# Fitting an antibody to TIC22

A methionine on the chloroplast protein TIC22 draws three side chains from a single antibody loop against its flexible, nonpolar surface. Around it lies a hydrophobic patch with a charged rim. The structures here are predicted, and every effect comes from comparing computed interfaces, not from measurement.

Target: ATLTPNHVAKSLAGTSVYTVSNSDNEFVLMSDAEGAKSIGLLCFRQEDAEAFLAQVRSRKKEFRGGAKVVPITLDQVYMLKVEGIAFRFLPDPVQIKNALELRAANRGSFDGVPVFQSDLLVVKKKNKRYCPVYFSKEDLEYELSKVSRSSKGVGVSQHIMVGSFEDVLKKMELSEKSSGWEDLVFIPPGKKHSQHMQEVIA

Starting antibody Fv: VH: EVQLVQSGAEVKKPGESLKISCKGSGYSFTKYWLGWVRQMPGKGLDWIGIIYPGDSDTRYSPSFQGQVTMSVDKSITTAYLQWNSLKASDTAMYYCARLPEYDFYGMDVWGQGTLVTVSS VL: DIQMTQSPSSLSASVGDRVTITCRASQGIGSWLAWYQQKPEKAPKSLIYAAYSLQSGVPSRFSGSGSGTDFTLTISSLQPEDFATYYCQQYKSYPYTFGQGTKLEIK

Predicted structure:
Amino acid sequence: ATLTPNHVAKSLAGTSVYTVSNSDNEFVLMSDAEGAKSIGLLCFRQEDAEAFLAQVRSRKKEFRGGAKVVPITLDQVYMLKVEGIAFRFLPDPVQIKNALELRAANRGSFDGVPVFQSDLLVVKKKNKRYCPVYFSKEDLEYELSKVSRSSKGVGVSQHIMVGSFEDVLKKMELSEKSSGWEDLVFIPPGKKHSQHMQEVIA
Amino acid sequence: EVQLVQSGAEVKKPGESLKISCKGSGYSFTKYWLGWVRQMPGKGLDWIGIIYPGDSDTRYSPSFQGQVTMSVDKSITTAYLQWNSLKASDTAMYYCARLPEYDFYGMDVWGQGTLVTVSS
Amino acid sequence: DIQMTQSPSSLSASVGDRVTITCRASQGIGSWLAWYQQKPEKAPKSLIYAAYSLQSGVPSRFSGSGSGTDFTLTISSLQPEDFATYYCQQYKSYPYTFGQGTKLEIK
């Protein structure tokens, strides 16, 4: 049996993204690049959602008084995706730069939302093992610095792997229980990450 | 296929009027803003403005406000850039380009350009 | 008006080189920056939107990064067809100003 949508959603709890809604709390949708379907834009940074709101207000008179930036958590986004709503993420540009630097220069571009993981970080909680996946490379590096005190210094950053959030979610959805993919937990960006991990470690 | 096809090159004298065109095809013309860009010989790109064919709403760069007029005829999916009295300094290549909904994708499709030459 | 300043104004490079072009906005524009390529006597071609996203059909050797005021376009391994002039454009606020351009020439 594959992982349930509720299991995947729970792994995403605590991470907020931002979008624009109308006065009826409906997402403002836009066409995808091909013009074939409607998608909701989800920004990892509030500043980017505010810029999107400005465009919405300048282009659609019906939104001038009612449209607003709203937060939504990734577990809620995931459940809406399961219900058939299409979304496009706009990642944090800092994390795009981090992702490009970790990939070999000959690859060029990075597609999707970066996520970061290290095989040096495994969190145990009451007979259960969790593999933390970070949206912020800086947060991962902070946790590695606490673990790597006993290791050779220069090699620590070489244990950071980068992937696409979208690819990781797809693999979780296709994976059976006991595959190891059920053990992922996504760590929200910022200093709440340290608190989040501390709670999981306990 | 989404295309923007512009009218042919123009040679004019100062003081003459001119209207150049940009015909859109392969997409819903009234659902996308259309922009105009000037490129003077040997120079960079200057943003003239954008027009929404659905209601003819316009936004002009301040340096072009009052210098040109953008318009559309949505029944033939065609946008226009018009001068009432050309100046030699209007000599340039003029491009149209499409802006998808809310500009998120930038100016994604460009016309081939119309060269306007104004000389005495 | 938001001023867009590109650096360098021109550069020479060889096929296979890694090339970086920068663009600075006079005030914050978030991620609302596009990059265009223009070959001689041709219309501009859209390369990148939203600071880092590739337009359809653009080779993956092109990448963009940055936010706020400082942005870069990188070509990871230069090909013969990449010799062109490159423009950035902010599209956060009217007027949607372009940078002055960066001409990339064969060394």

Numbering runs sequentially along each chain. Heavy Glu101, Tyr102 and Phe104 of CDR-H3 surround that methionine, target Met30, while light Trp32 and Tyr52 cover neighboring surfaces. This design begins as the current lead.

## Heavy Asp31 and light Asn92

With aspartate in place of heavy Lys31 and asparagine in place of light Lys92, computed binding goes down sharply. Light position 92 loses its backbone hydrogen bond to target Gln55, and heavy position 31 has no stable contact in either form. These small differences do not explain so large a loss. Neither mutation is kept.

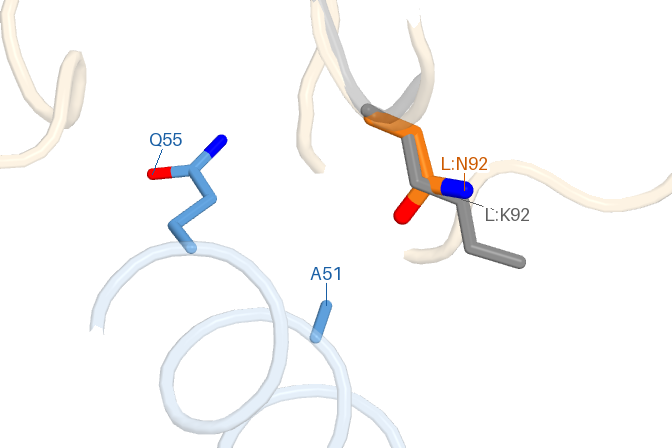
Asparagine (orange) in place of light Lys92 (gray), with target Ala51 and Gln55 (blue). Only one of the repeated predictions is pictured each time, with dashes for its possible hydrogen bonds; a bond that most other predictions lack is treated as absent in the text.

## Heavy Met102, light Pro32 and light Glu94

This mutant has methionine in place of heavy Tyr102, proline in place of light Trp32 and glutamate in place of light Tyr94. Computed binding falls steeply, and the mutant is dropped.

In the current lead, heavy Tyr102 rests against target Val28, Met30, Phe52 and Val56, light Trp32 covers target Ala51, Phe52 and Gln55, and light Tyr94 hydrogen-bonds to target Arg59. Removing three rings probably costs much of this fit, but the mutant cannot be placed reliably, so its contacts are unknown.

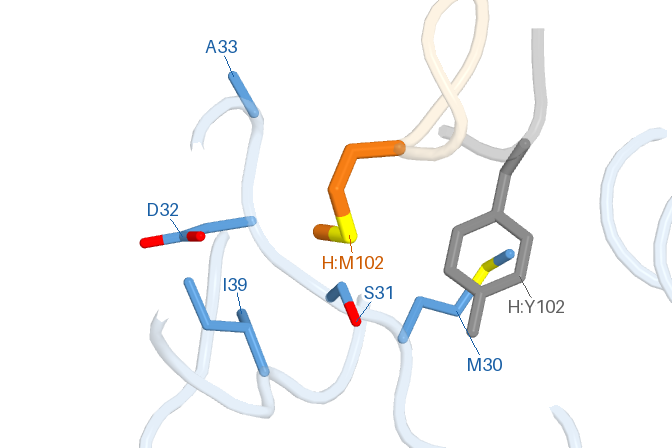
Methionine in place of heavy Tyr102, with the old binder overlaid on the new pose near target Met30, Asp32 and Ile39.

## Light Ser30

Serine in place of light Gly30 sends computed binding up. A backbone hydrogen bond to target Glu47 gives way to a side-chain bond to target Asp48, although light Ser31 loses its backbone bond to that aspartate. A small hydroxyl is a natural partner for a carboxylate, which may explain the gain. This mutant becomes the current lead.

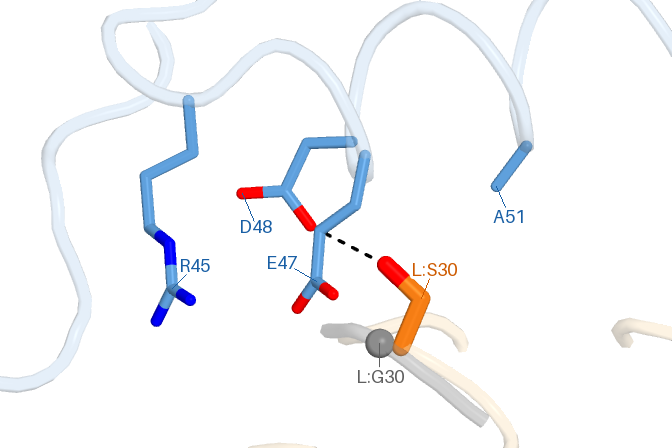
Serine in place of light Gly30, with target Arg45, Glu47, Asp48 and Ala51.

## Heavy Leu104, light Leu32 and light Met52

Given leucine in place of both heavy Phe104 and light Trp32, and methionine in place of light Tyr52, computed binding goes down. Heavy Leu104 reaches target Phe52 but leaves Met30, and light Leu32 loses target Phe52. Light Met52 preserves nonpolar contact but lacks the hydrogen bond to the backbone of target Pro91. The broader rings may fit better, and the current lead retains them.

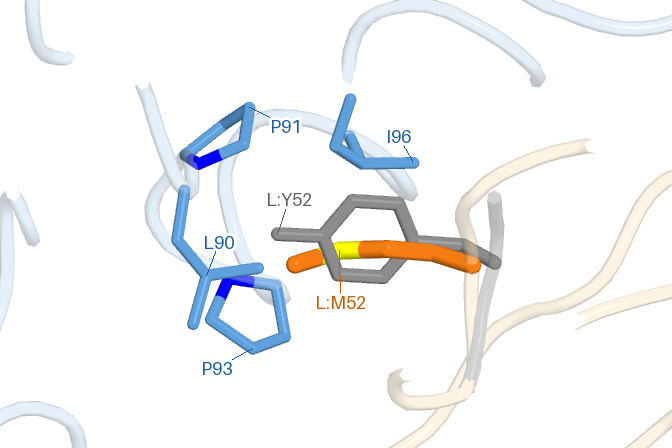
Methionine in place of light Tyr52, with target Leu90, Pro91, Pro93 and Ile96.

## Heavy Tyr104, light His30 and light Ile52

Tyrosine in place of heavy Phe104, histidine in place of light Ser30 and isoleucine in place of light Tyr52 together drive computed binding far down. Heavy Tyr104 exchanges target Leu90 for Arg88. Light Ile52 also leaves target Leu90 and loses the bond to Pro91, while light His30 touches target Ala51 instead of bonding to Asp48. Any of these losses could contribute, and all three mutations are discarded.

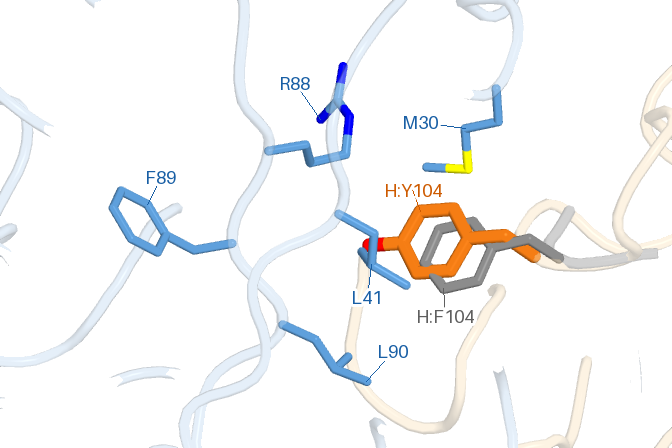
Tyrosine in place of heavy Phe104, with target Met30, Leu41, Arg88 and Leu90.

## Heavy Thr59, heavy Ser100, light Gly30 and light Tyr50

The heavy chain takes threonine in place of Arg59 and serine in place of Pro100; the light chain takes glycine in place of Ser30 and tyrosine in place of Ala50. Computed binding goes up, making this the current lead.

Where light Ala50 only grazes target Leu90, tyrosine lies against it and hydrogen-bonds to target Asp48, which light positions 30 and 31 release. Heavy Thr59 gives up bonds to target Ser58 but removes a positive charge near target Arg64. Heavy position 100 makes no lasting contact either way. Fuller packing and less repulsion are plausible causes, though neither is isolated.

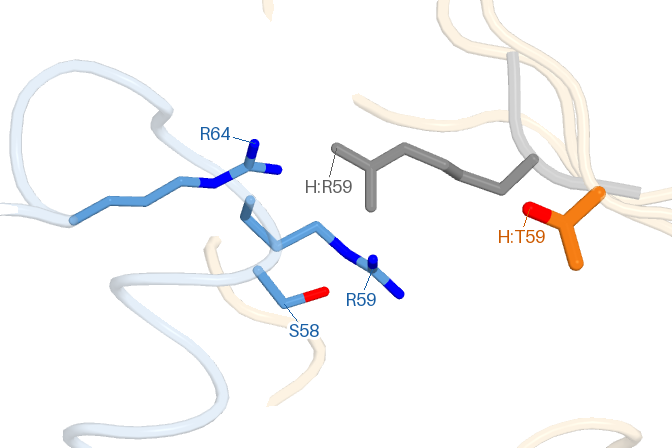
Threonine in place of heavy Arg59, with target Ser58, Arg59 and Arg64.

## Heavy Arg100 and light Asn92

With arginine in place of heavy Ser100 and asparagine in place of light Lys92, computed binding drops sharply. Unlike serine, the arginine hydrogen-bonds to the backbone of target Asp32 and Ala33. Light position 92 stays disengaged, and light Ser63 leaves target Leu100. The contacts offer no clear account of the drop, and the current lead stands.

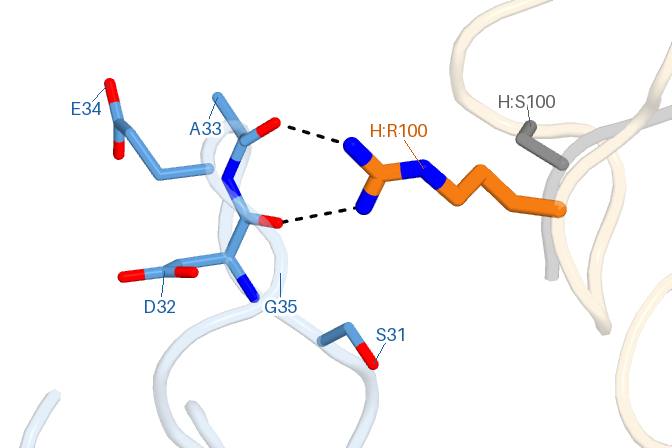
Arginine in place of heavy Ser100, beside the target loop from Ser31 to Gly35.

## Heavy Arg100, heavy Phe102 and light Asn92

Arginine in place of heavy Ser100 and asparagine in place of light Lys92 return, joined by phenylalanine in place of heavy Tyr102. Computed binding goes down, so the mutant is set aside. Yet the loss is smaller than with the pair alone, suggesting that phenylalanine helps in this background. It touches the same target residues as tyrosine, so the hydroxyl appears unnecessary for that packing.

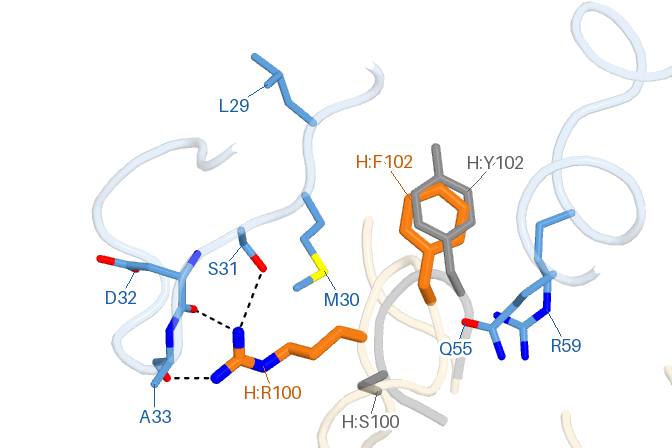
Phenylalanine in place of heavy Tyr102 and arginine in place of heavy Ser100, with target Met30, Asp32, Ala33 and Arg59.

## Light Arg30 and light Asn92

Arginine in place of light Gly30, with asparagine in place of light Lys92, lowers computed binding. The arginine adds contact with target Ala51, and light position 92 still has no stable partner. Elsewhere, light Ser53 loses its hydrogen bond to target Arg88, a possible cost. The current lead is unchanged.

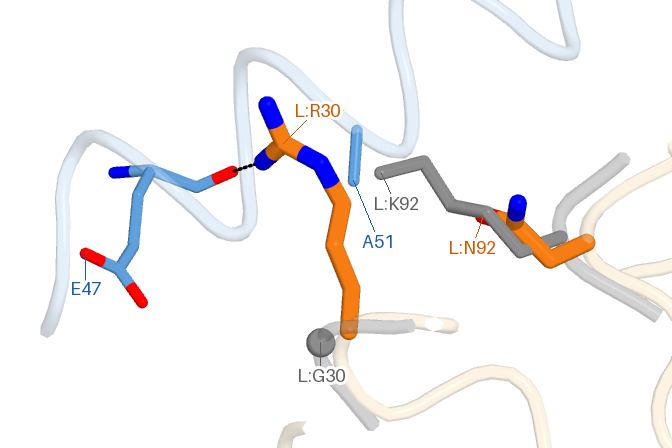
Arginine in place of light Gly30 and asparagine in place of light Lys92, with target Glu47 and Ala51.

## Heavy Asp28, heavy Phe102 and light Thr31

This mutant carries aspartate in place of heavy Ser28, phenylalanine in place of heavy Tyr102 and threonine in place of light Ser31. Computed binding goes up slightly, and all three enter the current lead.

Heavy Phe102 stays on the hydrophobic patch, trading target Gln55 and Arg59 for Phe63. Light Thr31, with its extra methyl group, settles against target Pro93, which serine only brushes. Heavy position 28 remains free of stable contacts. The nonpolar gains may just outweigh light Tyr50 losing its hold on target Asp48.

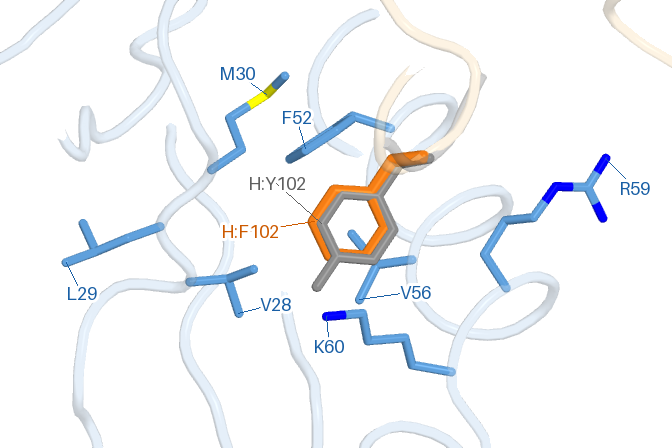
Phenylalanine in place of heavy Tyr102, with target Val28, Met30, Phe52 and Val56.

## Heavy Ser28, light His55 and light Asn92

Serine in place of heavy Asp28, histidine in place of light Gln55 and asparagine in place of light Lys92 leave computed binding about level. The first two positions have no stable target partner before or after. Light Asn92 gains a backbone hydrogen bond to target Gln55 without evident benefit. None is carried forward.

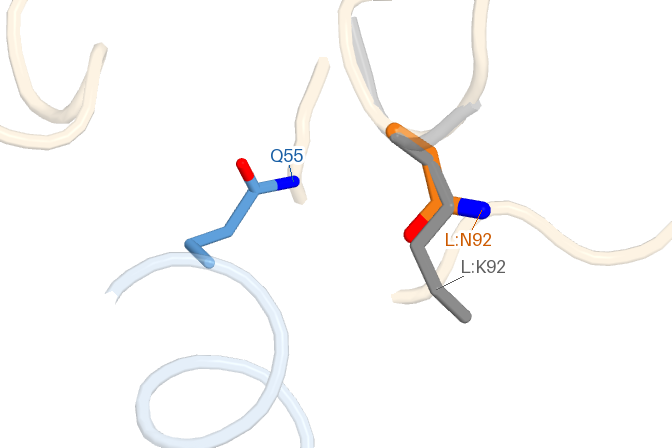
Asparagine in place of light Lys92, with target Gln55.

## Heavy Arg28, heavy Tyr102 and light Asn92

With arginine in place of heavy Asp28, tyrosine in place of heavy Phe102 and asparagine in place of light Lys92, computed binding scarcely moves. Heavy Tyr102 swaps target Phe63 for Arg59 while preserving the central packing, so either ring seems acceptable. Heavy position 28 stays disengaged, and the light Asn92 backbone again bonds to target Gln55. The current lead remains.

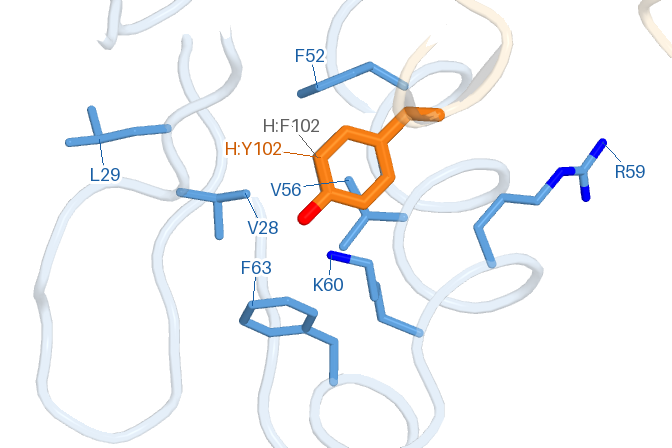
Tyrosine in place of heavy Phe102, with target Val28, Phe52, Arg59 and Phe63.

## Heavy Gln50 and light Asn50

Glutamine in place of heavy Ile50 and asparagine in place of light Tyr50 make little difference to computed binding. Heavy position 50 only skims target Arg59 in both forms. Light Asn50 maintains contact with target Leu90, suggesting that a ring is optional here. Neither mutation is adopted.

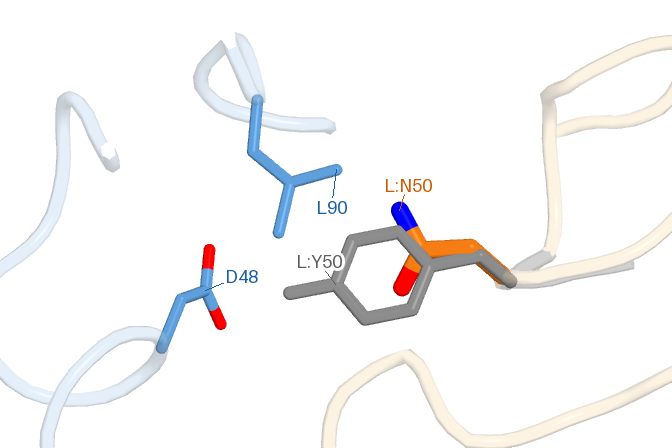
Asparagine in place of light Tyr50, with target Asp48 and Leu90.

## Heavy Ser28, light Val31 and light Asn92

Here serine stands in place of heavy Asp28, valine in place of light Thr31 and asparagine in place of light Lys92. Computed binding holds roughly steady, and the current lead stays. Valine resembles threonine in shape and meets target Pro93 too, so that contact seems to need no hydroxyl. The other two positions make little or no contact in either form.

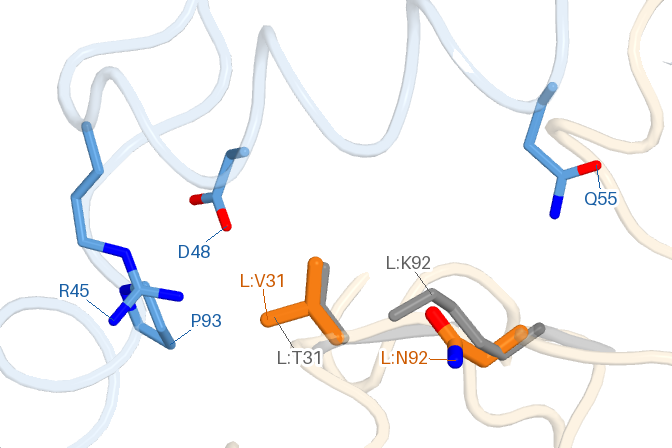
Valine in place of light Thr31 and asparagine in place of light Lys92, with target Asp48, Gln55 and Pro93.

## What TIC22 asks of a binder

The best design overall is the mutant that introduces heavy Asp28, heavy Phe102 and light Thr31, inheriting heavy Thr59, heavy Ser100 and light Tyr50. Its computed binding is far above that of the start, and its interface is predicted with confidence.

Final design: VH: EVQLVQSGAEVKKPGESLKISCKGSGYDFTKYWLGWVRQMPGKGLDWIGIIYPGDSDTTYSPSFQGQVTMSVDKSITTAYLQWNSLKASDTAMYYCARLSEFDFYGMDVWGQGTLVTVSS VL: DIQMTQSPSSLSASVGDRVTITCRASQGIGTWLAWYQQKPEKAPKSLIYYAYSLQSGVPSRFSGSGSGTDFTLTISSLQPEDFATYYCQQYKSYPYTFGQGTKLEIK

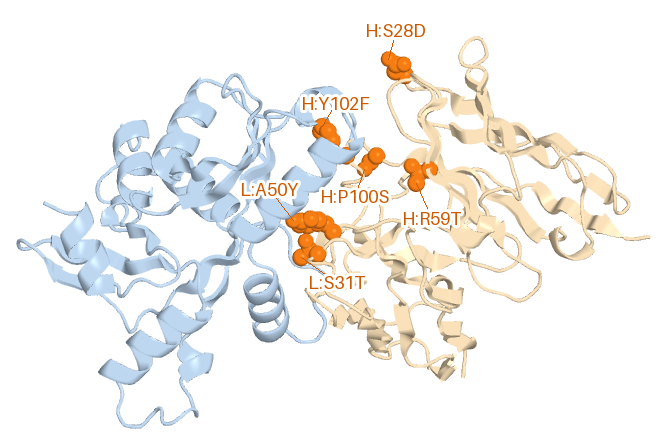
The final complex, with the target pale blue, the antibody pale orange and side chains that differ from the start as orange spheres.

The predictions favor aromatic rings on the target's nonpolar surfaces: phenylalanine or tyrosine at heavy 102 and phenylalanine at heavy 104 around target Met30, tryptophan at light 32 against target Phe52, and tyrosine at light 52 beside target Pro91. A small branched side chain at light 31 suits target Pro93, and either tyrosine or asparagine at light 50 can meet target Leu90. At the rim, acidic heavy Asp103, Glu101 and Asp55 pair with target Arg59, Lys60 and Lys61, although no mutant tests them.

The predictions disfavor replacing several of the central rings at once. More tentatively, since these changes always come with others, they argue against arginine at heavy 59, heavy 100 or light 30, and against aspartate at heavy 31.